Biochemist: The target is a DUF2591 domain-containing protein from Variovorax: MQIADLSTVALDYWVARAEGLSPVITHEGGEAACRVDSSVYSPSSDWSQGGPLVERHRIMVAWNADHWIAGANSPLDDPRDRIWSGRTALIAAMRAHVASAFGDEV

The starting binder is a nanobody, numbered sequentially along its chain: QLQLVESGGGLVQAGGSMRLSCAASRNVDLSYMGWHRQAPGKQRELVAKIVLVYITYADSVKGRFTISRDNTKNTVYLQMNSLKVEDTAVYYCAAIELNSTKRYWGQGTQVTVSS

Structural biologist: Every structure here is predicted, and every binding outcome is inferred from those structures, not measured.

Biochemist: Does I96R, in CDR3, loosen the binder's hold on the target?

Structural biologist: Yes, the predicted hold is reduced. I96 rests against target D81. Arginine might seem a natural partner for that aspartate, but the mutant has no reliable placement, perhaps because the longer side chain lacks room.

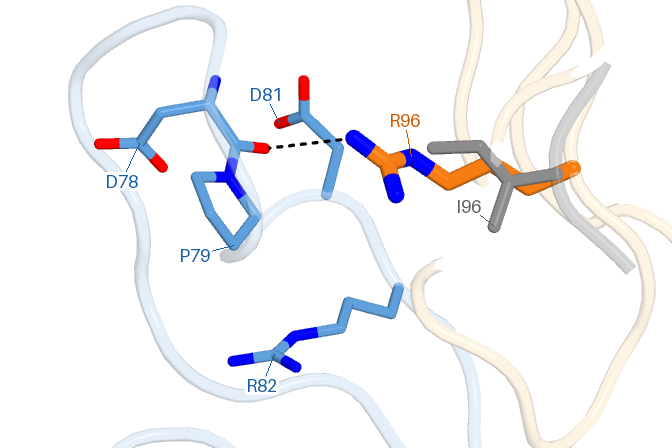
I96R near target D78, D81 and R82, with the old side chain gray, the new one orange and target residues blue. Here and below, any dashes link polar atoms that lie close in one sampled model; some don't hold up in repeat predictions, and the text doesn't count them.

Biochemist: What consequence does N99G, also in CDR3, have for binding?

Structural biologist: Predicted binding becomes far weaker. N99 touches target A4 and W84, pairs backbone to backbone with I83, and hydrogen-bonds to S85. With glycine, no convincing complex forms. Losing the side chain and loosening the backbone probably both contribute.

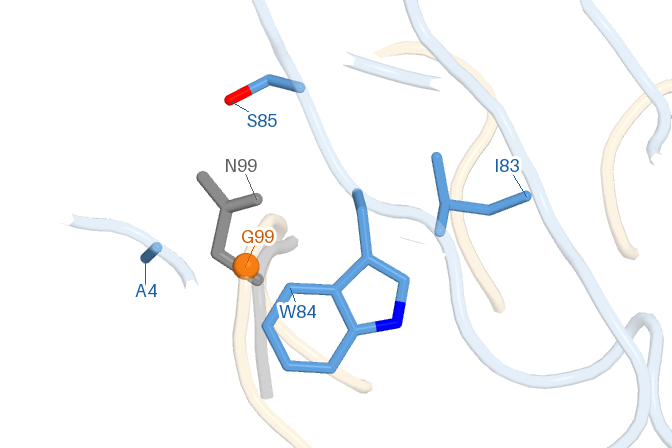
N99G beside target A4, I83, W84 and S85.

Biochemist: Would the CDR3 mutant R103I bind more weakly or more strongly than the parent sequence, our best so far?

Structural biologist: Probably neither; the predictions are roughly equal. R103 forms a salt bridge with target D81 but lies near the positive R82, which isoleucine only grazes. Losing an attraction and a repulsion together may even out. The parent sequence keeps arginine.

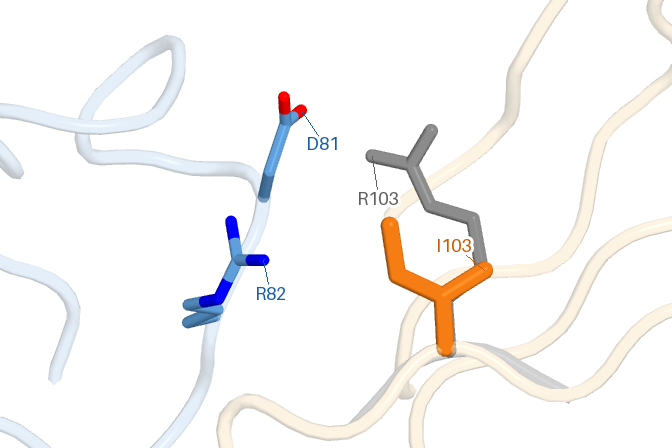
R103I beside target D81 and R82.

Biochemist: True or false: S31L, in CDR1, would boost affinity.

Structural biologist: False; predicted affinity goes down. The small serine sits against target I83. Leucine could suit that hydrophobic neighbour, yet the binder's position becomes uncertain, suggesting that space is limited.

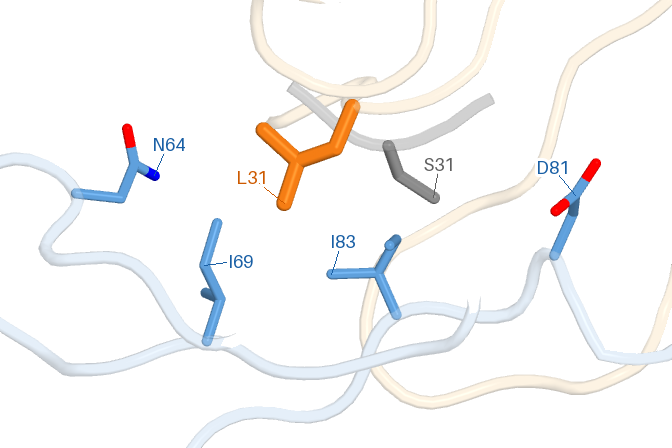
S31L with target N64, I69, D81 and I83.

Biochemist: Does L98Q, in CDR3, weaken the hold?

Structural biologist: Yes, the modelled hold weakens. L98 lies along target I83, W84 and S85, whereas the mutant finds no clear fit. A polar amide is probably a poor cover for this largely nonpolar patch.

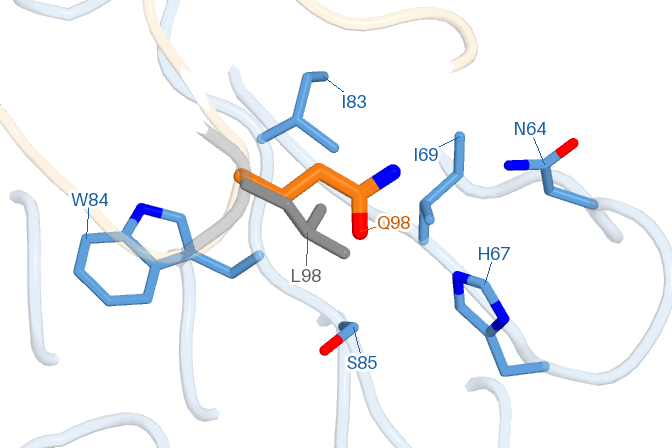
L98Q near target I83, W84 and S85.

Biochemist: What do L30S in CDR1 and Y54W in CDR2 together do to binding?

Structural biologist: Predicted binding becomes stronger, and both changes enter the parent sequence. L30 leans on target N64, which serine merely brushes. Tryptophan keeps tyrosine's contact with target M60, offering the methionine a broader ring. Elsewhere, binder S100 gains a hydrogen bond to target D104, while binder L52 loses target M60 and I83. Neither change can be credited alone.

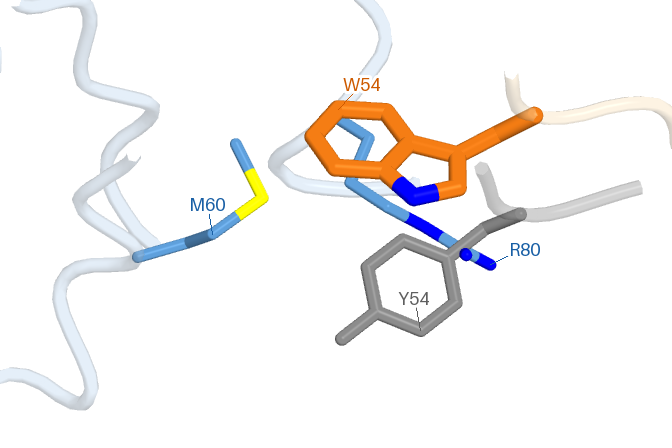
Y54W with target M60 and R80.

Biochemist: Would L52T with W54F, both in CDR2, bind more weakly or more strongly than the parent sequence?

Structural biologist: Probably neither; computed binding is similar, so neither change is kept. L52 touches target I69, while threonine also reaches M60 and I83. Phenylalanine retains target M60 and adds N73. Binder K49 trades its salt bridge with target D78 for hydrogen bonds to the backbone of S74 and L76, and binder S100 loses its bond to target D104. Gains and losses may cancel.

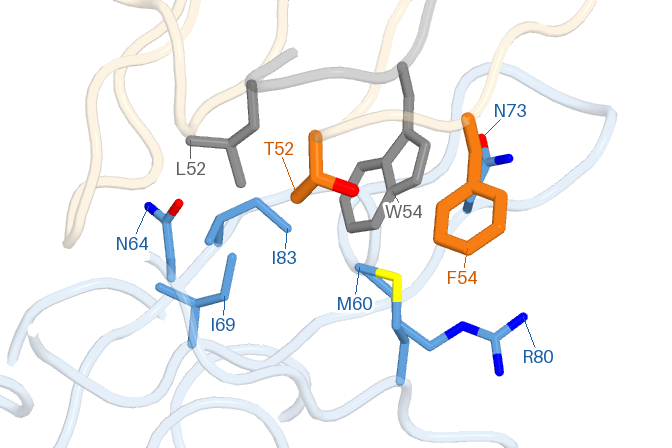
L52T and W54F among target M60, I69, N73 and I83.

Biochemist: True or false: S100W, in CDR3, would raise affinity.

Structural biologist: False; predicted affinity falls sharply. Serine hydrogen-bonds to target D104, and with tryptophan the binder has no dependable position. The bulky ring probably sacrifices that bond and crowds the loop.

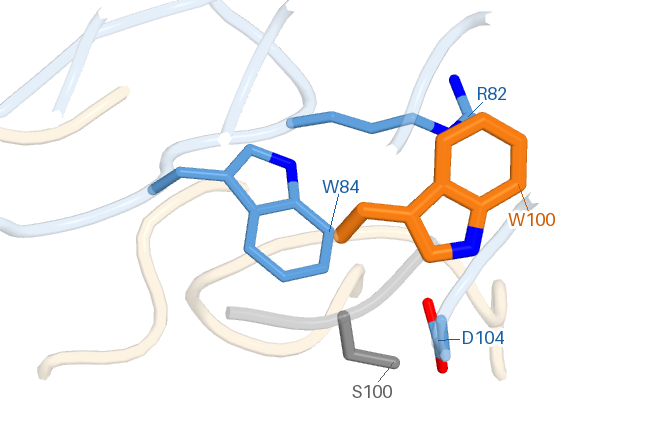
S100W laid onto the parent sequence's pose, near target R82, W84 and D104.

Biochemist: Does V28A, in CDR1, reduce the hold?

Structural biologist: No, the predicted hold becomes firmer, and alanine joins the parent sequence. Neither side chain makes steady contact with the target. Binder S31 and L52 gain contact with target I83, while binder L98 loses target S85. The loop may settle differently, but the contacts offer no direct explanation.

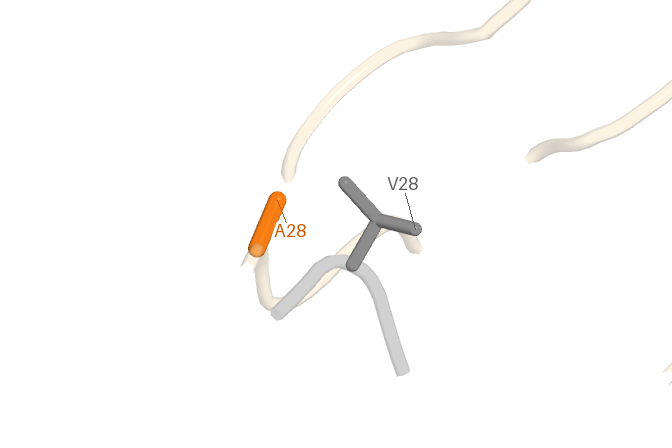
V28A, with no target residue close enough to be drawn.

Biochemist: What consequence does I96T have?

Structural biologist: Modelled binding becomes weaker. In this parent sequence, I96 contacts target D81 and R82; threonine keeps only R82. The binder shifts, making some new contacts but losing the salt bridges from its K49 to target D78 and from its R103 to target D81. Isoleucine's nonpolar bulk may help seat it against this charged loop.

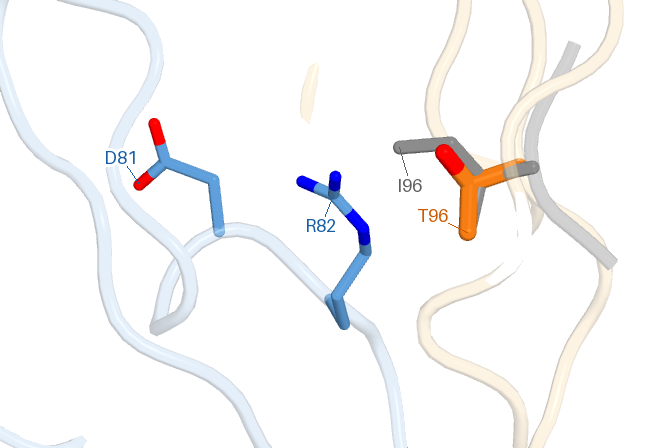
I96T beside target D81 and R82.

Biochemist: Would L52I combined with N99G bind more weakly or more strongly?

Structural biologist: Far more weakly, the predictions suggest. L52 touches target I69 and I83, and N99 fastens onto target I83 through S85, but the mutant cannot be placed with confidence. N99G is the likelier cause, given its effect alone.

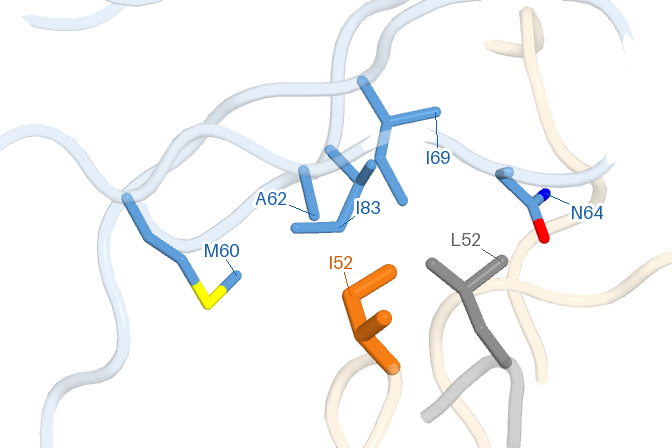
L52I among target M60, A62, I69 and I83.

Biochemist: True or false: L52I alone would boost affinity.

Structural biologist: True, predicted affinity goes up, and the parent sequence takes the change. Both side chains contact target I69 and I83, so the partners don't explain the gain; isoleucine's branching may simply fit them better. This also points to glycine as the problem in the double mutant.

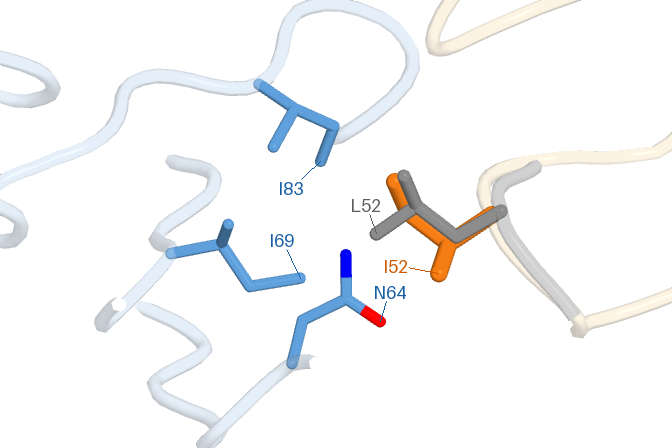
L52I with target N64, I69 and I83.

Biochemist: Does I96Y loosen the hold?

Structural biologist: Yes, the predicted hold is greatly reduced. Tyrosine keeps target R82 and adds a hydrogen bond to it, but gives up isoleucine's contact with D81. The binder moves, and its V51 and R103 also lose target D81. Together with arginine and threonine, this suggests a need for a medium-sized nonpolar side chain.

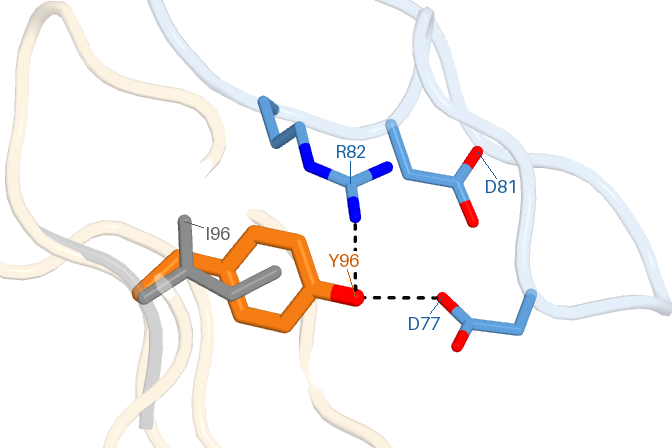
I96Y near target D77, D81 and R82.

Biochemist: What happens to binding with V51K in CDR2 plus T101W in CDR3?

Structural biologist: It is predicted to become much weaker. V51 rests on target D81 and I83. T101 nestles against target R82, G103 and D104, hydrogen-bonding to R82 and D104. The mutant adopts no trustworthy arrangement; lysine's charge, tryptophan's bulk or both could be responsible.

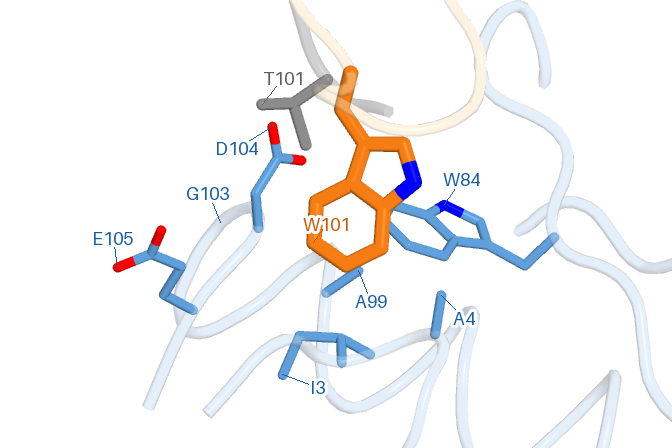
T101W laid onto the parent sequence's pose, near target W84, G103 and D104.

Biochemist: Would S100Y with T101K bind more weakly or more strongly than the parent sequence?

Structural biologist: Much more weakly, by prediction. Both original residues hydrogen-bond to target D104, and their replacement leaves the binding geometry unresolved. Lysine would complement the aspartate's charge, so size may be the obstacle, though the two effects cannot be separated.

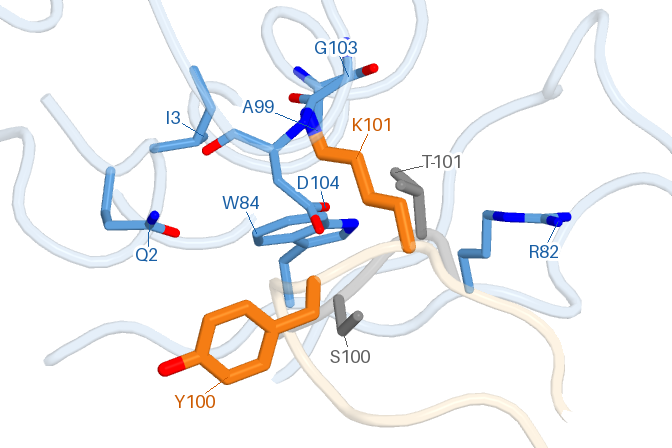
S100Y and T101K laid onto the parent sequence's pose, near target R82, W84, G103 and D104.

Biochemist: True or false: T101D would increase affinity.

Structural biologist: False; expected affinity drops steeply. Aspartate retains the backbone hydrogen bond to target R82 but loses threonine's bonds to D104, placing like charges together. Binder S100 also loses its bond to target D104, and binder R103 its salt bridge to target D81. Repulsion plausibly unsettles the loop.

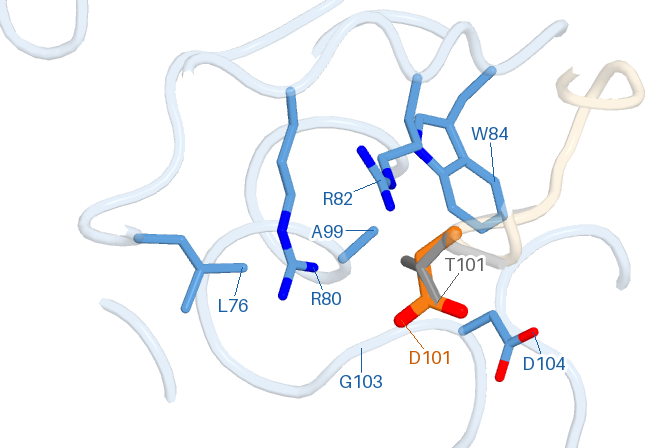
T101D with target R82, W84, G103 and D104.

Biochemist: Which sequence ranks best overall?

Structural biologist: The one carrying V28A, L30S, L52I and Y54W. It has a confidently modelled interface and is predicted to bind far better than the start: QLQLVESGGGLVQAGGSMRLSCAASRNADSSYMGWHRQAPGKQRELVAKIVIVWITYADSVKGRFTISRDNTKNTVYLQMNSLKVEDTAVYYCAAIELNSTKRYWGQGTQVTVSS

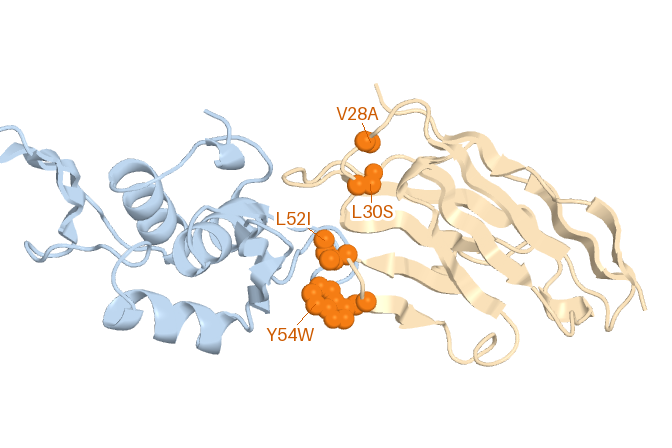
The whole final complex, with the target pale blue, the binder pale orange and side chains that differ from the start as orange spheres.

Biochemist: What does this target want from a binder?

Structural biologist: The predictions favor a CDR3 with compact hydrogen-bonding residues: N99 against target I83 through S85, and S100 and T101 against target D104. Beside them, they favor nonpolar I96 against target D81 and R82, and L98 on target I83.

That same target I83 is also covered by the binder's small S31 and branched V51 and I52, with isoleucine preferred to leucine at 52. Binder W54 lies over target M60, A62 and I69, although its advantage is seen only together with S30. Alanine is preferred to valine at binder position 28, away from direct contact. The target's acidic D77, D78 and D81 are met by binder K49 and R103, though that arginine appears replaceable in the starting sequence.

In the binder, the predictions argue against glycine at 99, bulky residues in the 100–101 stretch, negative charge at 101, leucine at 31, glutamine at 98, and larger or more polar replacements at 96.